A glutamine, with its flexible arm and hydrogen-bonding amide, ends the target chain shown here and forms part of the binding site. The target was an N-acetyltransferase from Candidatus Methanosuratincola, possibly a single domain of it, and the binder was a helical miniprotein of 63 residues. All structures and changes in binding came from computation, not from experiment.

Target sequence: MEVVNTGKAFTIRLSPRSSAELAYHTEMDLIFLDSTYVPKKFRGKGVGSRLVEAAISHAKENGLRVVPVCPFAAEYFKKHPEHNGMLAQ

Starting binder: MIERTYKIFLSEVERNAGSMSEEELAEFYSALEEIRGAKDVEAFLDAVSRYGKLREEFRRKNQ

Modelled complex:
């Protein structure tokens, strides 16, 4: 699964008509993971996790810290404490 | 760092306060204070997630 960064979202094309998306914005040195959408028939397949992982990689590359606003992203960080150093706390 | 997160979210809440009920506004301020007062990672994640859920509900109602 290839993740494309549009400048406002990390996206994965799932089929000709379906994409998953993690919308974000940056302010100061923070990246806010604002909302996550995965089409219902593609849920439970690691698509959302892939989007969050791409956002974390982007944050590392750009000296940003992460604010996981959307509940999916917050839950991802709870399950993956190895990424705690990336949080904006 | 947490103070910057708090200030940014506070500005967002205040920009939208005119579209919120008193109950919604109180819930948002409560979540903001939890963010500012968070003493560990779990408290921070819980507070930010609560803010996120409130924001999703607010946006759904106001589409």
């Amino acid at each position: 699964m290839e993740v494309v960064n549009t400048g406002k979202a990390f996206t994965i094309r799932l089929s000709p008509r379906s994409s998953a998306e993690l919308a974000y914005h940056t302010e100061m040195d923070l990246i806010f993971l604002d909302s996550t959408y995965v089409p219902k028939k593609f849920r439970g397949k690691g698509v959302g996790s892939r989007l969050v992982e791409a956002a974390i990689s982007h944050a590392k590359e750009n000296g940003l810290r992460v604010v996981p606003v959307c509940p999916f992203a917050a839950e991802y960080f709870k399950k993956h404490p190895e990424h705690n150093g990336m949080l904006a706390q | 760092m947490i103070e910057r997160t708090y200030k940014i979210f506070l500005s967002e809440v205040e920009r939208n306060a005119g579209s919120m009920s008193e109950e919604e506004l109180a819930e948002f301020y409560s979540a903001l204070e939890e963010i500012r007062g968070a003493k560990d990672v779990e408290a921070f994640l819980d507070a930010v997630s609560r803010y996120g859920k409130l924001r999703e509900e607010f946006r759904r109602k106001n589409q």

The binder met the target mainly with its first and third helices. The first lay against target strand residues including Phe32 and Val67, while the third ran across Val67, Pro68 and Val69 and reached Phe77, Lys78 and Leu87. Each mutant was built on, and compared with, the working design, meaning the best binder up to that point.

The first mutant combined I2N and V48E, and the modelled interaction became much weaker. Binder Ile2 had rested against the target's Gln89, and Val48 against its Val67, Pro68 and Val69. The mutant could not be placed reliably, so its contacts were unknown. Burying a carboxylate on such a nonpolar patch would be costly, although I2N may also have contributed.

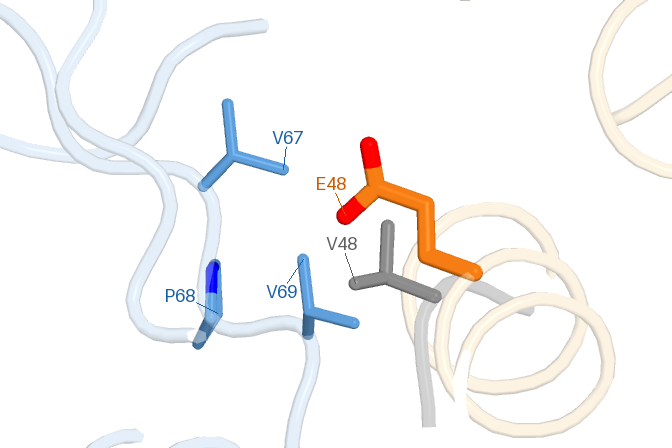
V48E beside target Val67, Pro68 and Val69, with the old side chain gray, the new one orange and target residues blue. Each close-up shows one of several predicted models, with close polar atoms joined by dashes; the description keeps to bonds found in a majority of the models.

V41Q with S49I also weakened the modelled interaction sharply. Binder Gln41 kept the valine's contact with target Asn84 and added a hydrogen bond to its backbone. Ile49 settled against target Ala74, which the serine had only grazed. These apparent gains did not explain the loss.

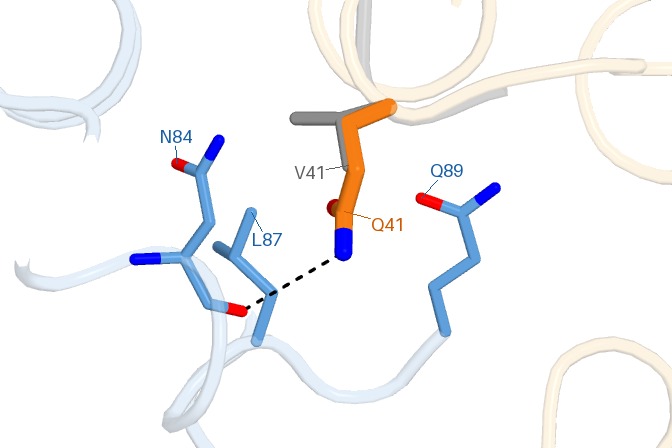
V41Q with target Asn84, Leu87 and Gln89.

With D46W and E56Q, the modelled interaction got weaker. Binder Asp46 had formed a salt bridge with target Lys78, whereas the uncharged tryptophan found no lasting partner. Position 56 stayed clear of the target either way, making the lost charge pair the likelier cause.

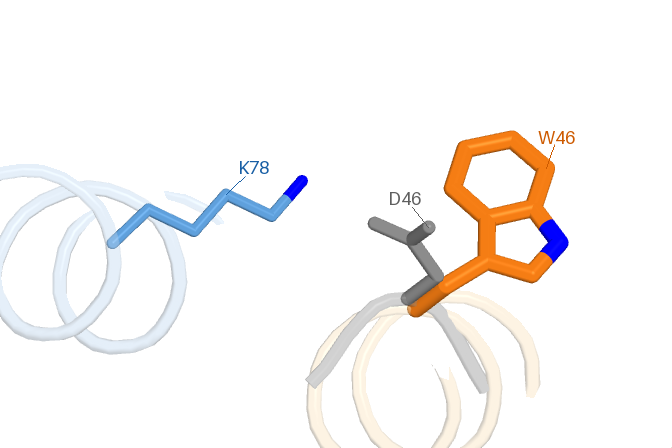
D46W near target Lys78.

L45F, D46E and K53A together gave a far weaker modelled interaction. Binder Leu45 had nestled among the target's Pro68, Phe77, Lys78 and Leu87, with Asp46 paired to Lys78 and Lys53 against Pro71. No dependable binding arrangement emerged. A rigid ring may have fitted the leucine's hollow poorly, but the substitutions could not be judged separately.

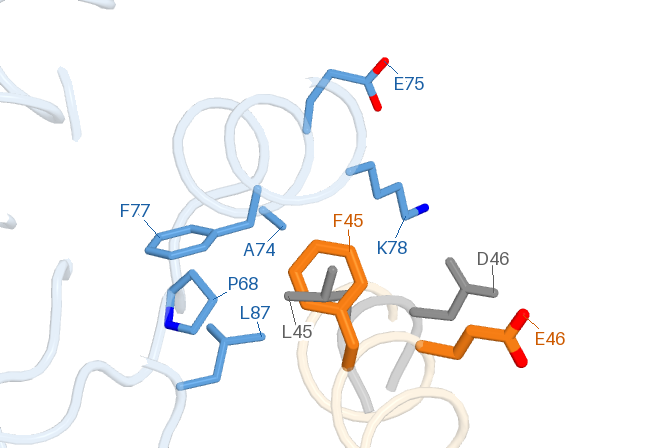
L45F and D46E with target Pro68, Phe77, Lys78 and Leu87.

Next came V48T, S49G and K53E, and the modelled interaction fell steeply. Threonine resembles valine in shape, but binder Thr48 traded the nonpolar contacts with target Val67, Pro68 and Val69 for a hydrogen bond to the Pro68 backbone, probably a poor exchange. Gly49 only skimmed the target and may have loosened the helix. Glu53 still lay against target Pro71.

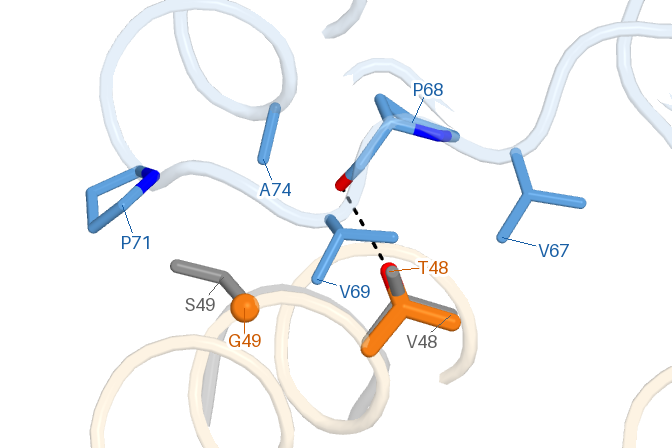
V48T and S49G with target Val67, Pro68, Val69, Pro71 and Ala74.

A38S and D40T made the modelled interaction stronger, and this mutant became the working design. Both lay in the binder loop before the third helix. Asp40 had hardly reached target Gln89, but Thr40 engaged it through a backbone hydrogen bond. Position 38 had no regular contact before or after. The new bond may have helped, as may a change in the loop's shape.

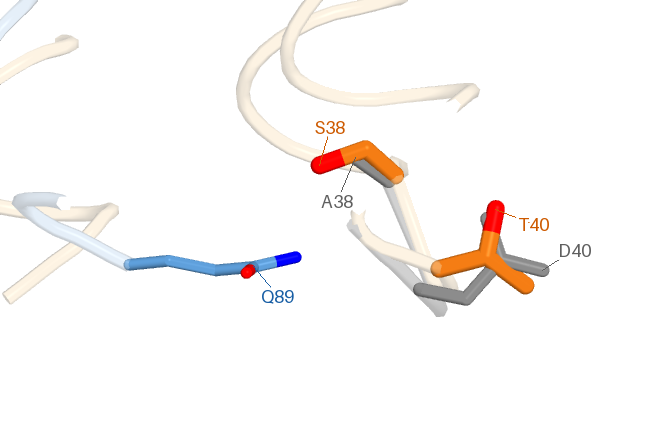
D40T and A38S near target Gln89.

I2K left the modelled interaction essentially unchanged and was not kept. The binder's lysine leaned on target Gln89 as the isoleucine had, suggesting that its hydrocarbon stem could do the same job.

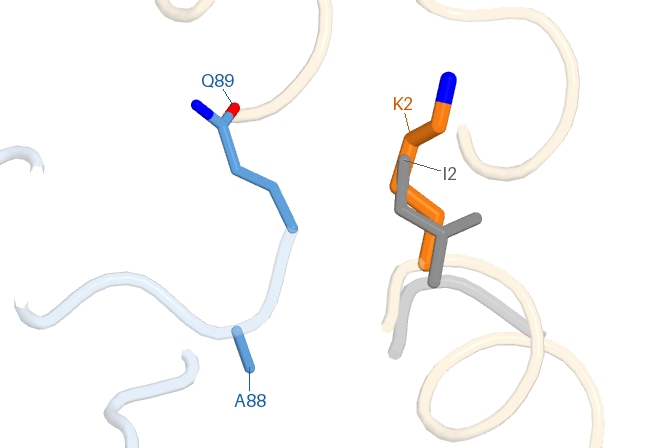
I2K beside target Ala88 and Gln89.

The modelled interaction weakened with M1A, V41T and L45M. Binder Met1 had reached the target's Leu30, Arg65, Ala88 and Gln89, and alanine retained only Ala88. Met45 lost the leucine's contact with target Pro68. Thr41 turned from target Asn84 to Gln89 and hydrogen-bonded to it. The thinner packing at positions 1 and 45 plausibly accounted for the decline.

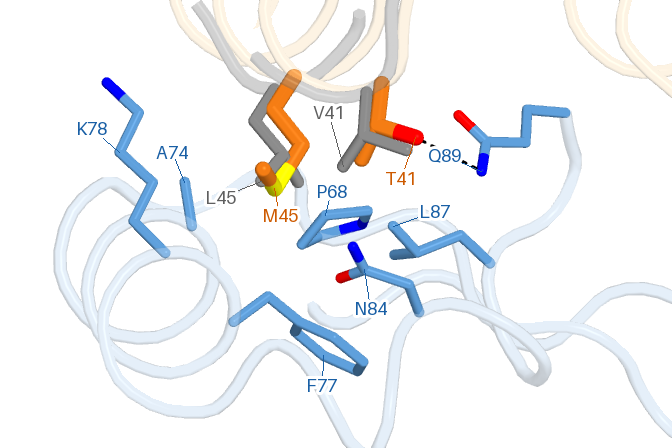
L45M and V41T with target Pro68, Phe77, Lys78, Asn84, Leu87 and Gln89.

F9N alone made the modelled interaction much weaker. The binder's phenylalanine had covered target Phe32, Val67 and Val69, while asparagine merely brushed Phe32. A short polar amide was evidently a poor match for this oily surface.

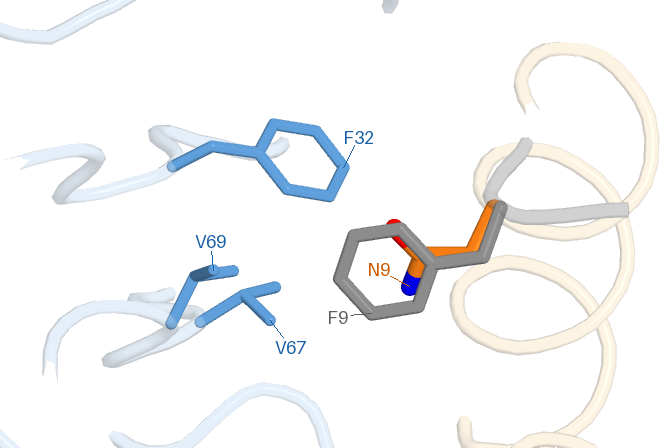
F9N facing target Phe32, Val67 and Val69.

A large drop in the modelled interaction followed T5R, V48L and R55N. Binder Arg5 left target Val67 for Ala88, bonding to its backbone. Leu48 lost target Val69, and Asn55 gave up the salt bridge to target Asp34. The binder's Met1 and Phe44 also came away from Ala88, and Met1 from Arg65, hinting that the larger side chains had disturbed the overall fit.

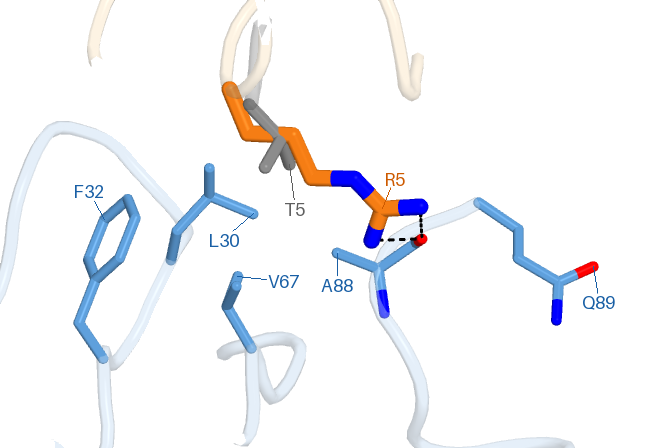
T5R among target Leu30, Phe32, Val67, Ala88 and Gln89.

V41T by itself strengthened the modelled interaction and was carried forward. Where the binder's valine had touched target Asn84, threonine lay against Gln89 and hydrogen-bonded to it. A hydroxyl on a side chain of the same size seemed well suited to that amide. The earlier loss with M1A and L45M therefore probably came from one or both of those companions.

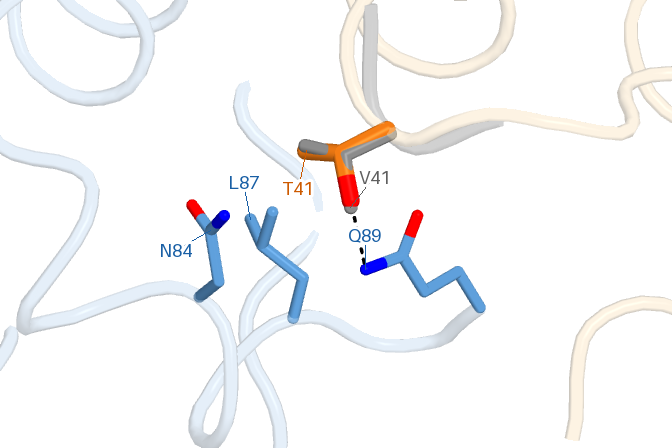
V41T with target Asn84, Leu87 and Gln89.

S11R, T41V and V48A left the modelled interaction far weaker. Binder Arg11 gained a salt bridge to target Glu27, but Val41 surrendered the bond to Gln89. Ala48 was too short to do more than graze target Pro68 and Val69, and binder Arg4 lost target Leu30. The new charge pair did not make up for the rest.

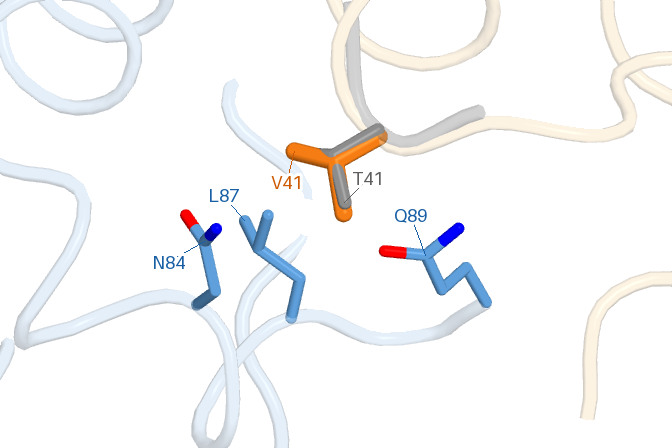
T41V with target Asn84, Leu87 and Gln89.

K7R and S19L made no appreciable difference to the modelled interaction and were set aside. Neither position in the binder's first helix engaged the target, before or after.

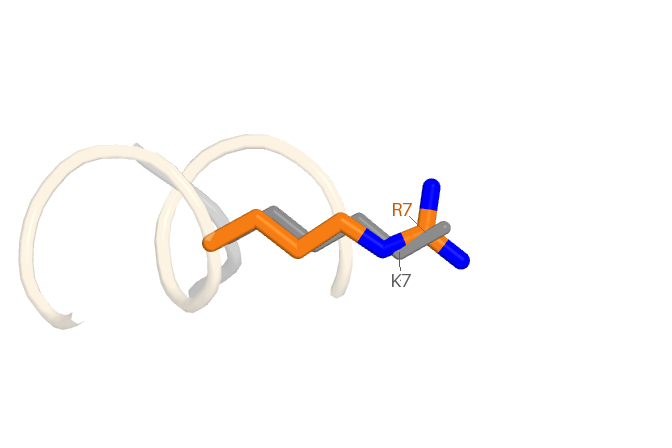
K7R, with no target residue close enough to be drawn.

With T41Y, the modelled interaction became weaker. The binder's tyrosine spread over target Asn84, Leu87 and Gln89 but lacked the threonine's hydrogen bond, and binder Arg4 slipped off target Leu30. The placement of the hydroxyl apparently mattered more than the surface covered.

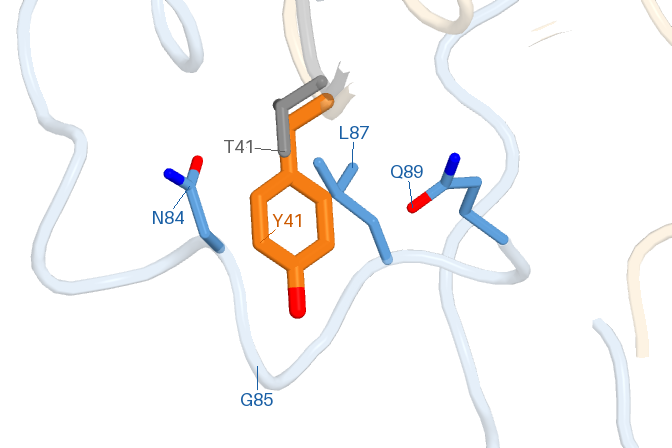
T41Y with target Asn84, Gly85, Leu87 and Gln89.

The modelled interaction held about level with E42M, L45V and S49A, so the working design stayed as it was. Binder Met42 lay along target Lys78, which the glutamate had scarcely met. Val45 kept target Pro68, Lys78 and Leu87 while exchanging Phe77 for Ala74. Ala49 remained marginal, and binder Lys53 left target Pro71. A smaller branched residue thus seemed acceptable at position 45, at least in this company.

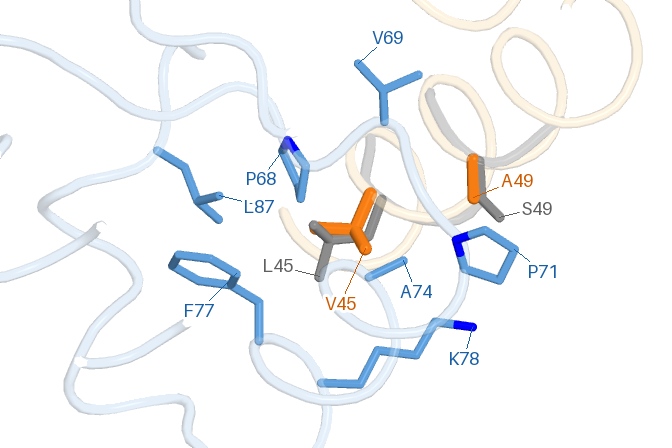
L45V and S49A with target Pro68, Ala74, Phe77, Lys78 and Leu87.

L45H, G52Y and R55K weakened the modelled interaction greatly. No trustworthy complex was obtained, so the reasons remained conjecture. Histidine brought a polar ring to binder Leu45's largely nonpolar hollow, and tyrosine added bulk where Gly52 had skirted target Val69. Lysine kept Arg55's charge but might not have kept its bridge to target Asp34.

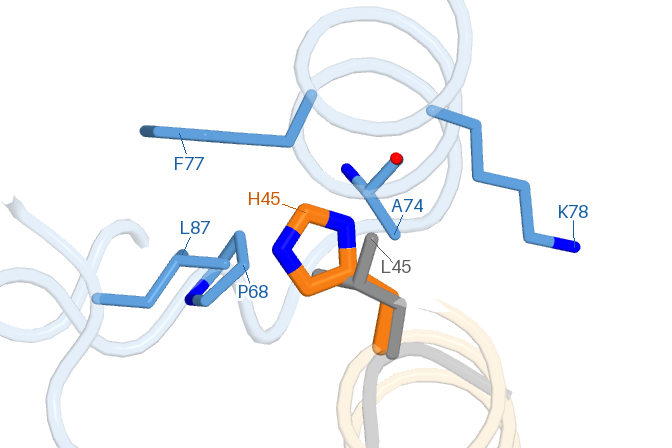
L45H, laid onto the earlier design's pose, with target Pro68, Ala74, Phe77, Lys78 and Leu87.

F9L, S19L and K53E yielded a stronger modelled interaction and entered the working design. Binder Leu9 held target Phe32 but released Val67 and Val69. Leu19 stayed off the target, and Glu53 only glanced against target Pro71. The contacts did not explain the gain, and no single substitution could be credited. Unlike asparagine, however, leucine kept position 9 nonpolar.

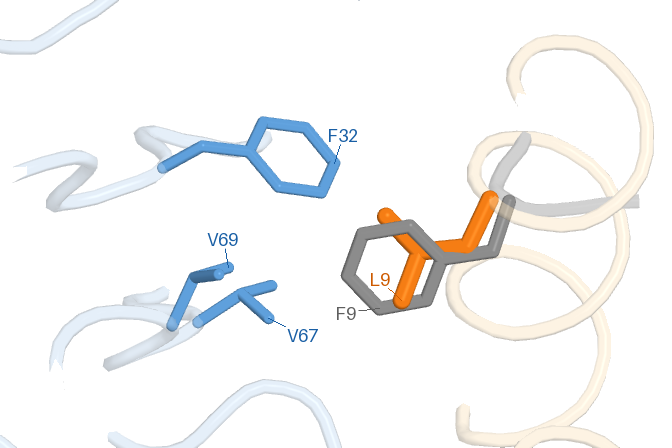
F9L facing target Phe32, Val67 and Val69.

After T41Y and F44M, the modelled interaction was much weaker. Binder Tyr41 touched target Asn84 and Leu87 but lost Gln89. Phe44 had spanned target Leu87, Ala88 and Gln89, whereas methionine reached only Leu87. Binder Thr5 also lost its hydrogen bond to the target's Ala88 backbone. The loss exceeded that from T41Y alone in the earlier working design, suggesting that the ring at position 44 mattered too.

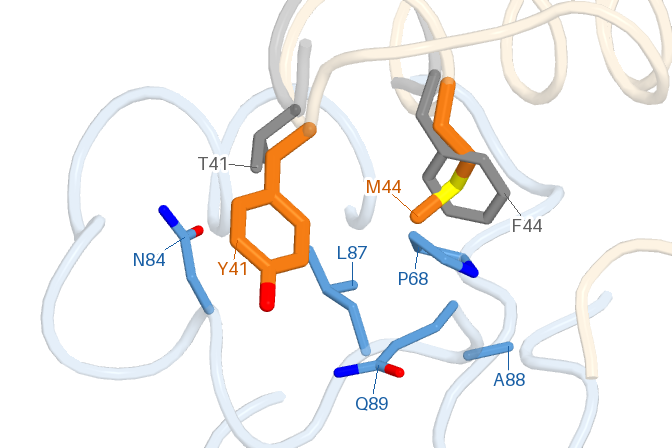
T41Y and F44M with target Pro68, Asn84, Leu87, Ala88 and Gln89.

The best design overall carried F9L, S19L, A38S, D40T, V41T and K53E. Its modelled interaction was far stronger than that of the starting binder, and its interface was predicted with confidence.

Final binder: MIERTYKILLSEVERNAGLMSEEELAEFYSALEEIRGSKTTEAFLDAVSRYGELREEFRRKNQ

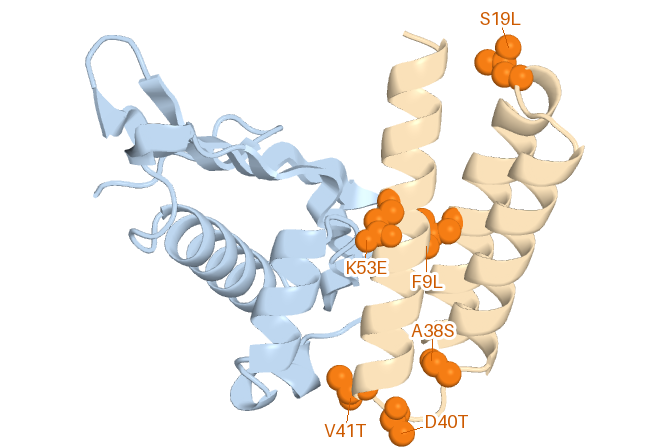
The final complex, with the target pale blue, the binder pale orange and side chains that differ from the start as orange spheres.

For this target, the predictions favor a closely fitted nonpolar center. Binder position 48 appears best as valine against target Val67, Pro68 and Val69: charged, polar, larger and smaller replacements all fared badly, though never tested alone. Position 45 suits leucine, or perhaps valine, in the hollow by target Pro68 and Leu87, and position 9 suits leucine or phenylalanine against target Phe32. Binder Met1 and Phe44 seem worth keeping over the end of the target chain.

Around that center, the predictions favor threonine at binder position 41, hydrogen-bonded to target Gln89. They also support, less directly, keeping binder Asp46 paired with target Lys78 and Arg55 with target Asp34. Position 2 tolerates lysine. The choices to avoid appear to be polar side chains at 9 and 48, rings at 41 and 45, and new polar bonds gained at the expense of nonpolar packing.